The target is a DsbA family protein from Actinomycetes.

Target sequence: MHDAGDVEIEVLVVPDCPNRHLAAERLRQALGKAGLHTTGFTTRVIADQADAKRTGFTGSPTILIDGHDPFAEPGAAPALSCRLYRTPDGPAGAPGLDQLRQVLRAAADTGTGL

Starting binder sequence: SDEIRLNTFPEEAGLANVLDMIRRDNGRLIRRDGDRWIYRFEVNGDVYDALIVRDRRGRYWLVSIRRIRRRQ

The two are predicted to dock like this:
Amino acid sequence: MHDAGDVEIEVLVVPDCPNRHLAAERLRQALGKAGLHTTGFTTRVIADQADAKRTGFTGSPTILIDGHDPFAEPGAAPALSCRLYRTPDGPAGAPGLDQLRQVLRAAADTGTGL
Amino acid sequence: SDEIRLNTFPEEAGLANVLDMIRRDNGRLIRRDGDRWIYRFEVNGDVYDALIVRDRRGRYWLVSIRRIRRRQ
């Protein structure tokens, strides 16, 4: 039903997440670099543990692409906390720019078969 | 420049997630001073120290991550 490159993106954060703006900025840059110039994203605040469990939220910020966390860690439990990301430039509070570009490109390419 | 702040809630699942990730990166506890923990771990061949503290309200913070040099 969706045409190629139609990717749905949601950024999940806890209240007052110190890395919210970093994640949003990197996501906007990664969308441009992935050729997804008309693709936007929404931001949702996860404020209680029940919602974290329902969404599988394991820490802030989480980026869902077509409903899935491309950086999911095996065995991670739902949690209202910030999150540590492993990036090529070292550990960080948000995914790296190239990491985001790659997962966005992969999702856009896969969307043609979904 | 490399500070990451974490908030954990009473269930402490967020701290456990971070510690599990550090342990997968060859992480180990190298110092504990009261409410302060230093974990040493590796990412992409570099060695890092993570400082985790527990504040007076019982919340855990990843206060800093600092690159130490190549391990060995």
């Amino acid at each position: 039903m969706h045409d190629a490159g139609d990717v749905e993106i949601e950024v999940l954060v806890v209240p007052d997440c110190p890395n919210r703006h970093l994640a949003a900025e990197r996501l906007r840059q990664a969308l441009g670099k992935a050729g997804l110039h008309t693709t936007g994203f929404t931001t949702r605040v996860i404020a209680d543990q029940a919602d974290a469990k329902r969404t599988g939220f394991t820490g802030s910020p989480t980026i869902l692409i077509d409903g899935h966390d491309p950086f999911a860690e095996p065995g991670a439990a739902p949690a209202l906390s910030c999150r540590l990301y492993r990036t090529p430039d070292g550990p960080a509070g948000a995914p790296g720019l190239d990491q985001l570009r790659q997962v966005l490109r992969a999702a856009a390419d896969t969307g043609t078969g979904l | 420049s490399d500070e990451i702040r974490l908030n954990t809630f009473p269930e402490e699942a967020g701290l456990a997630n971070v510690l599990d990730m550090i342990r997968r990166d060859n992480g180990r506890l190298i110092r504990r001073d009261g409410d302060r923990w230093i974990y040493r771990f590796e990412v992409n061949g570099d060695v890092y120290d993570a400082l985790i503290v527990r504040d007076r309200r019982g919340r855990y913070w990843l206060v800093s991550i600092r690159r130490i040099r190549r391990r060995q």

Every structure and binding outcome described here is a computational prediction, not a measurement.

## Step 1: N17Q

What does N17Q do in the binder's first helix?

Result: Predicted affinity falls. N17 hydrogen-bonds to the backbone of target T58 and A77 and rests against A76, whereas the variant cannot be placed reliably. Glutamine keeps the amide but may hold it too far out.

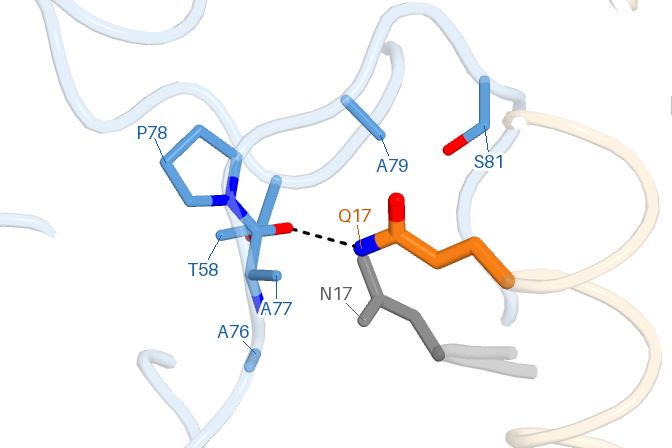
N17Q, with the old side chain gray, the new one orange, and target residues including T58, A76 and A77 blue. Throughout, dashed lines are the polar contacts of just the one model drawn; the text goes by what most predictions agree on, which may be fewer bonds.

## Step 2: N44H

How does the binder respond to N44H in a loop?

Result: Predicted affinity holds about level, so the starting design stays. N44 hydrogen-bonds to the backbone of target T87 and P88. Histidine instead lies against P88, which may offset the lost bonds.

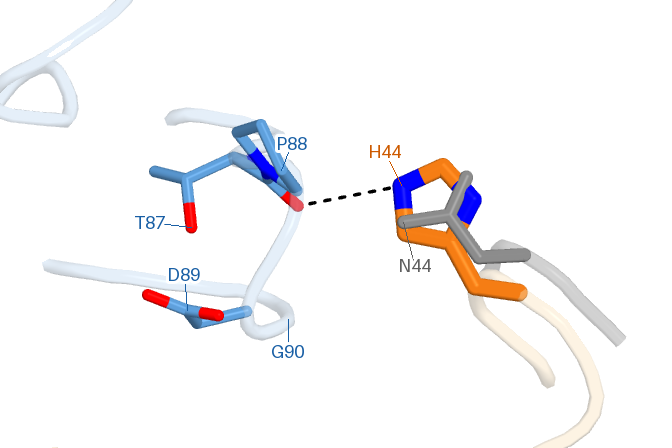
N44H beside target T87, P88, D89 and G90.

## Step 3: R5L

What happens when R5L removes a charge from the binder's first strand?

Result: There is little change in predicted affinity, and the mutation is dropped. R5 only grazes target P18, and leucine finds no lasting partner. Elsewhere, binder L62 gains contact with target C82, while binder M21 loses target R86 and binder N44 loses its bond to target P88.

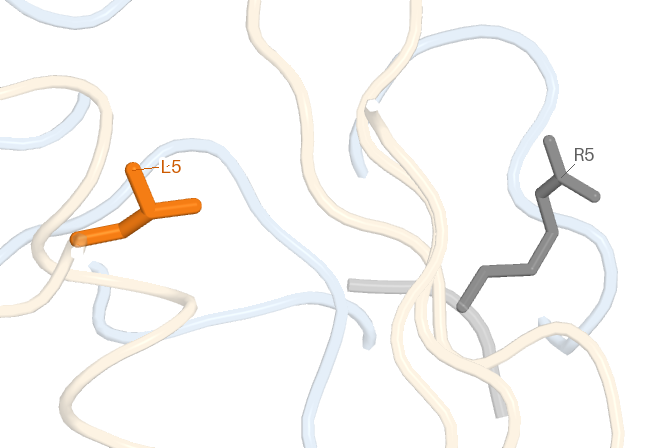
R5L, with the old binder laid onto the new pose and no target residue near enough to draw.

## Step 4: R5D

And if R5D reverses that charge?

Result: Predicted affinity falls. Arginine's light touch on target P18 gives way to an uncertain binding arrangement. Since leucine is tolerated, the likely cost is adding aspartate, an acidic residue poorly suited to strands, rather than losing arginine.

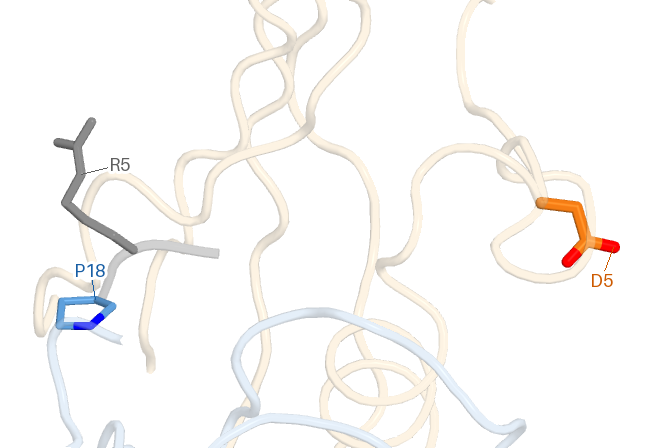
R5D near target P18, with the variant laid onto the earlier pose.

## Step 5: V18S/F41I

How does the binder fare with V18S/F41I, in its first helix and fourth strand?

Result: The pair lowers predicted affinity. Binder V18 brushes target L84 and binder F41 sits against target P91, but the variant has no dependable placement. Both mutations remove nonpolar bulk, and this step cannot separate their effects.

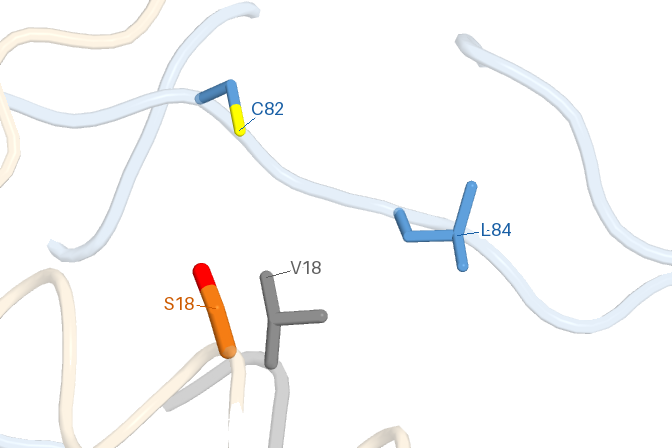
V18S near target C82 and L84.

## Step 6: R24L

What follows from R24L in the binder's first helix?

Result: Predicted affinity falls. R24 forms a salt bridge with target E73 and a hydrogen bond to the backbone of target P74. Leucine can supply neither, which may be why the modelled complex becomes uncertain.

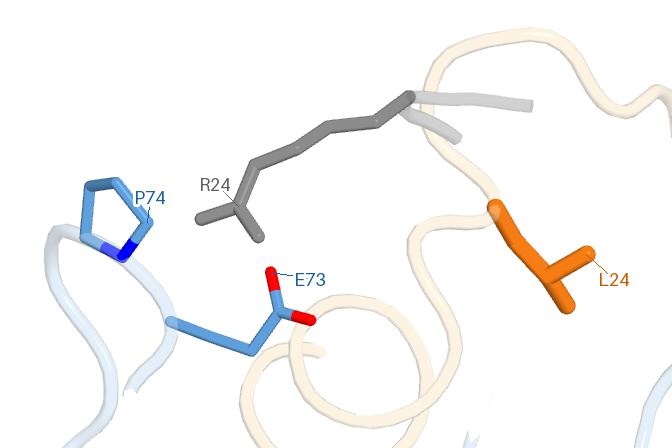
R24L beside target E73 and P74, shown on the earlier pose.

## Step 7: I4A/R24G

What if I4A/R24G trims two binder side chains at once?

Result: Predicted affinity drops, and no clear binding mode emerges. Binder I4 lies against target P91 and A92, which alanine may struggle to reach, and glycine cannot replace the salt bridge to target E73. Either mutation, or both, could be responsible.

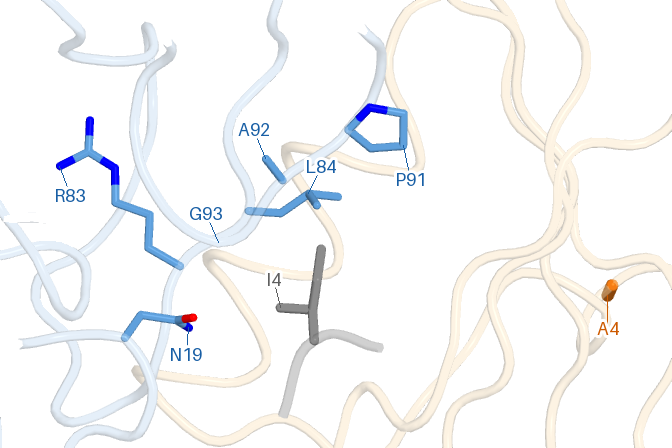
I4A on the earlier pose, with target residues including L84, P91 and A92.

## Step 8: I65M

Does I65M, in the binder's sixth strand, make a difference?

Result: Predicted affinity is about the same, so I65 stays. Both side chains contact target L84 and P91, suggesting that this nonpolar patch accepts either shape.

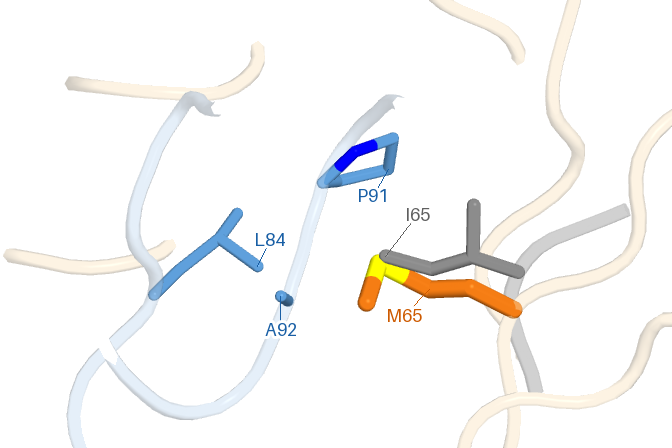
I65M beside target L84, P91 and A92.

## Step 9: N17D

What comes of N17D, which keeps the binder residue's size but adds a charge?

Result: Predicted affinity falls, and the binder's placement is unclear. Asparagine can donate hydrogen bonds to the backbone of target T58 and A77, while aspartate's side chain only accepts them. Together with N17Q, this suggests that both reach and bonding chemistry matter.

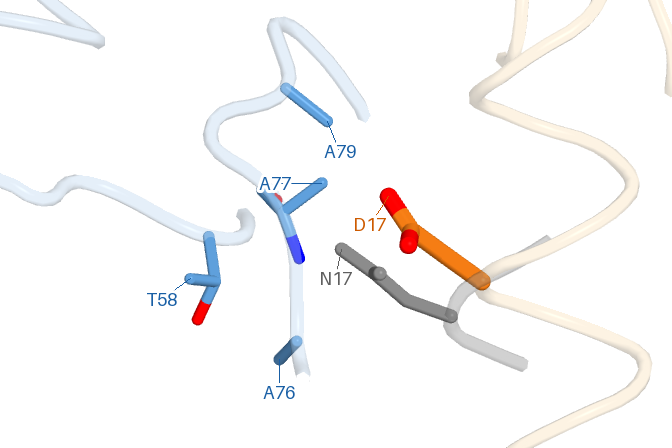
N17D on the earlier pose, near target T58, A76, A77 and A79.

## Step 10: L6I

How does L6I play out in a binder loop?

Result: Predicted affinity hardly moves, and leucine is retained. L6 nestles against target C82, whereas isoleucine skims target C82, R83, L84, A92 and G93. Binder I4 also loses contact with target A92. The scattered light touches may balance these losses.

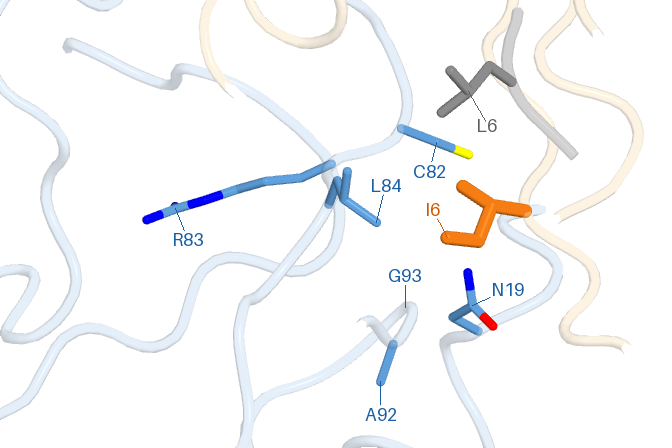
L6I near target C82, R83, L84, A92 and G93, with the old binder laid onto the new pose.

## Step 11: F41M

What happens when F41M swaps a binder ring for a flexible chain?

Result: Predicted affinity is essentially unchanged, and the start remains the best design so far. Methionine keeps the contact with target P91, although binder M21 loses target R86. An aromatic ring appears dispensable here.

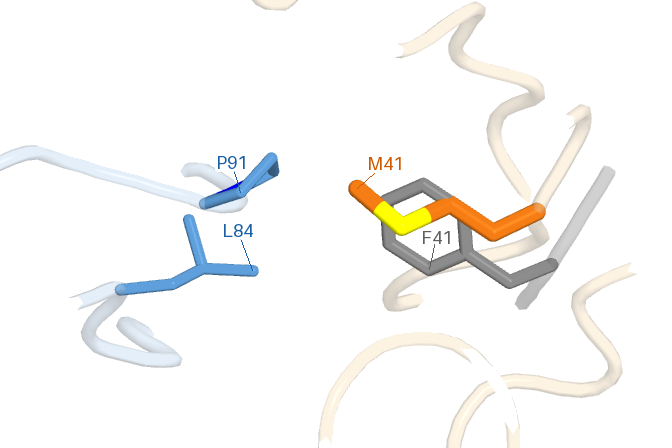
F41M beside target L84 and P91.

## Step 12: T8M

What is the effect of T8M in the binder's second strand?

Result: Predicted affinity rises, and T8M is carried forward in the best design so far. Threonine lightly touches target S81, and methionine also brushes C82. Its longer reach may help, but such faint contacts do not fully explain the gain.

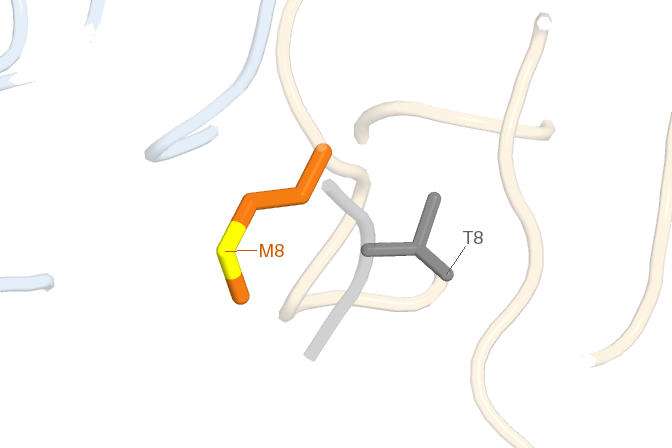
T8M, with the old binder laid onto the new pose and no target residue close enough to show.

## Step 13: F41I

With T8M in place, what does F41I do as a single mutation?

Result: Predicted affinity falls sharply. Binder F41 contacts target P91, but the isoleucine variant cannot be positioned with confidence. Given the earlier tolerance of methionine, isoleucine's shorter reach or its branching near the backbone may be the problem.

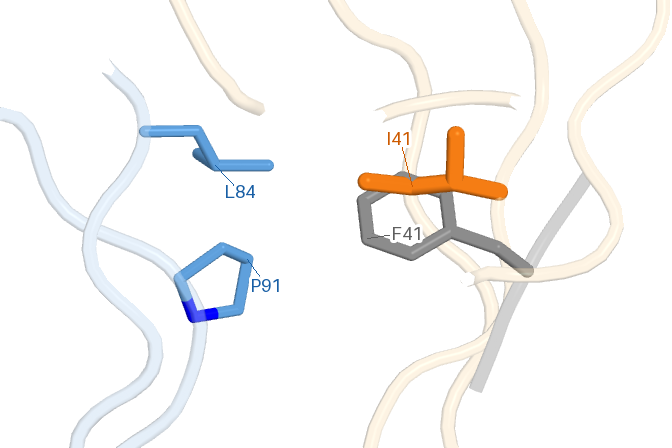
F41I next to target L84 and P91.

## Step 14: L6S

How does the binder take L6S, which puts a small polar residue in the loop?

Result: Predicted affinity declines. Leucine's contact with target C82 disappears, and serine merely grazes target P18. As isoleucine is tolerated in step 10, the position seems to need nonpolar bulk.

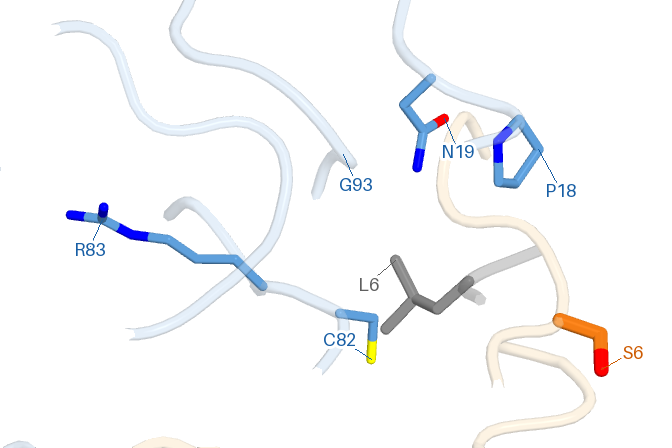
L6S among target P18, N19, C82, R83 and G93.

## Step 15: D25E

What if D25E lengthens an acidic side chain in a binder loop?

Result: There is a large fall in predicted affinity. D25 lies against target R86 and forms a salt bridge with it, while the variant's binding mode is unresolved. The charge is preserved, so the extra carbon may upset the pairing or the loop's shape.

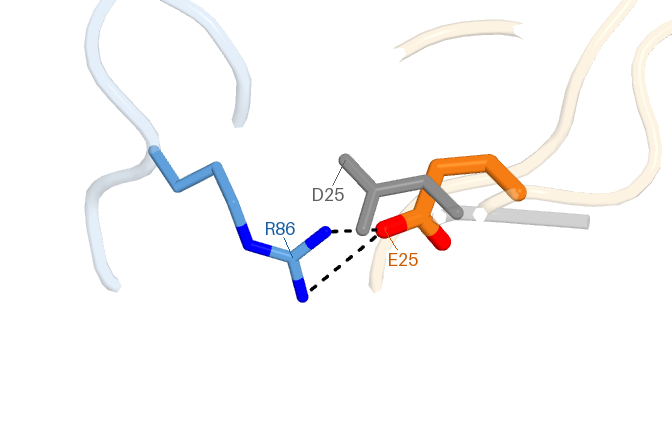
D25E beside target R86.

## Step 16: N7G/N17I

What does replacing two binder asparagines through N7G/N17I do?

Result: Predicted affinity falls steeply, leaving no trustworthy model of the complex. Binder N7 only brushes target P18 and C82, while binder N17 contacts target A76 and bonds to the A77 backbone. Isoleucine's side chain cannot make that bond, but glycine may also loosen its loop, so the cause cannot be assigned.

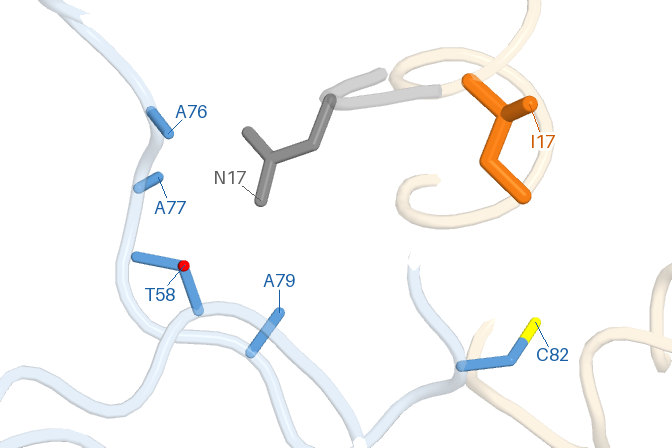
N17I on the earlier pose, with target T58, A76, A77, A79 and C82.

## Step 17: D20R

How does D20R, a charge reversal in the binder's first helix, turn out?

Result: Predicted affinity rises, and D20R joins T8M in the best design so far. Aspartate has no consistent partner, whereas arginine touches target G75 and hydrogen-bonds to its backbone, probably thanks to its length and donor groups. Binder L6 also gains contact with target L84, and binder R24 settles against target P74.

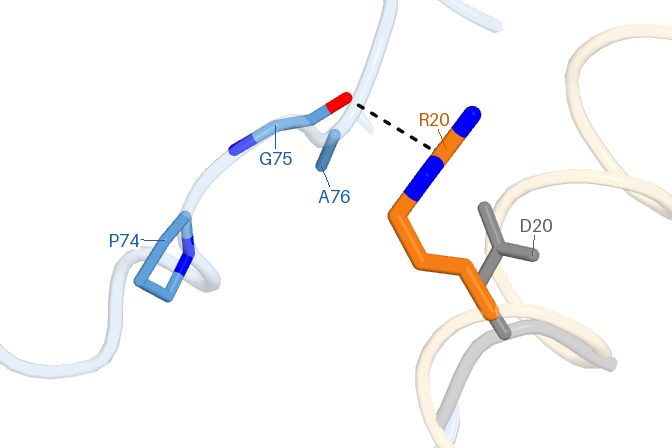
D20R beside target P74, G75 and A76.

## Step 18: G14N

What happens when G14N adds a side chain to the same helix?

Result: Predicted affinity drops by a wide margin. Binder G14 just touches target A79 and S81, and asparagine presses against A79. That closer contact does not itself explain the loss, though a side chain here may crowd the target loop.

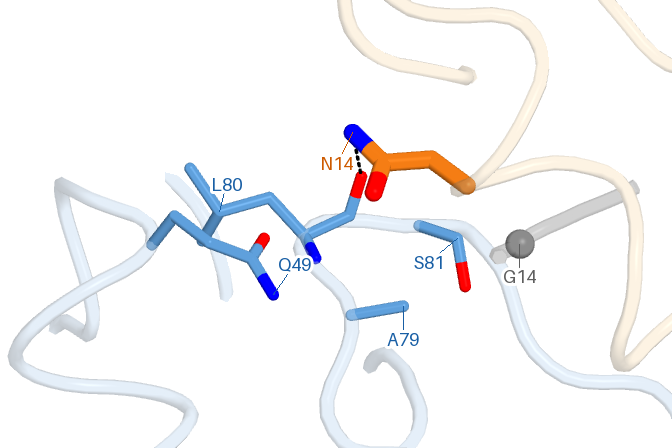
G14N near target Q49, A79, L80 and S81.

## Step 19: P10L/E11D

What does P10L/E11D do where the binder's second strand runs into a loop?

Result: Predicted affinity rises sharply, and both mutations are kept. Binder P10 has no regular partner, while leucine skims target S81 and C82. Binder E11 rests against target Q49, whereas aspartate hydrogen-bonds to Q49 and the L80 backbone and fits against A79, L80 and S81.

Nearby, binder F9 gains a backbone-to-backbone hydrogen bond with target C82, and binder M8 settles onto target C82 and R83. Packing is lost between binder I4, L6 and R20 and target A92, L84 and G75, respectively. Removing proline may free the strand to pair with the target, and the shorter acid may fit more closely, but neither mutation is tested alone.

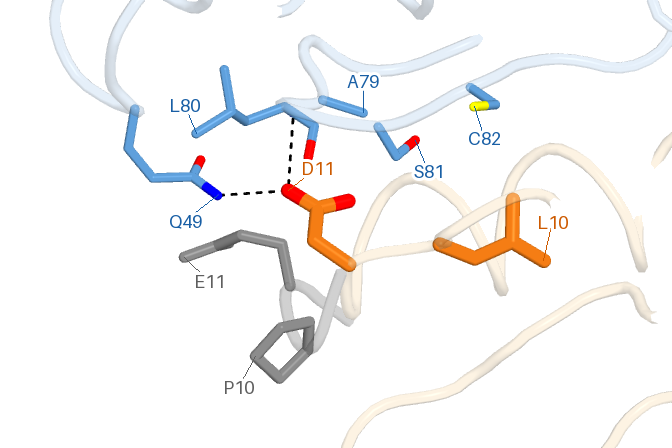
P10L/E11D with target Q49, A79, L80, S81 and C82.

## The design and its target

The overall best design carries T8M/P10L/E11D/D20R, and its predicted affinity is far above that of the start.

Final binder sequence: SDEIRLNMFLDEAGLANVLRMIRRDNGRLIRRDGDRWIYRFEVNGDVYDALIVRDRRGRYWLVSIRRIRRRQ

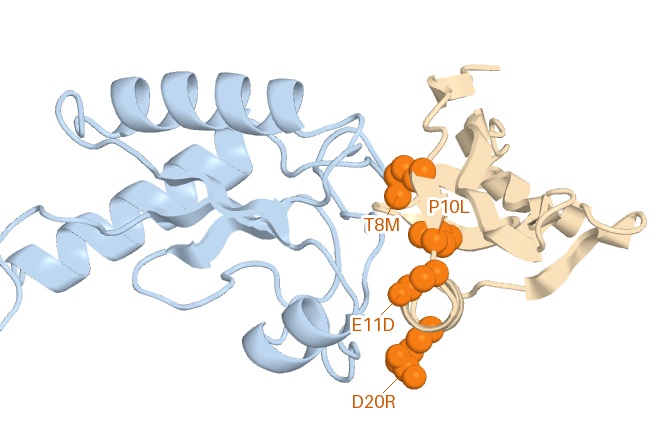
The whole final complex, with the target pale blue, the binder pale orange and side chains that differ from the start as orange spheres.

This target offers mostly loops, and the predictions favor polar side chains that reach their exposed backbone. Binder N17 bonds to target A77 and binder R20 to target G75. Binder D11, favored together with L10, bonds to target L80 and Q49, alongside the backbone pairing of binder F9 with target C82. Salt bridges from binder R24 to target E73 and from binder D25 to target R86 also appear worth preserving.

The predictions also favor nonpolar cover: binder M8, V18, M21, L62 and I65 around target L84, and binder F41, V43, Y48 and I65 over target P91. Methionine is tolerated at binder positions 41 and 65, and isoleucine at position 6.

In the binder, the models argue against a polar substitute such as serine at position 6, isoleucine at 41, aspartate at 5, asparagine at 14 and leucine at 24. They also disfavor the seemingly conservative N17Q, N17D and D25E, which suggests that these polar contacts need a close match in both length and chemistry.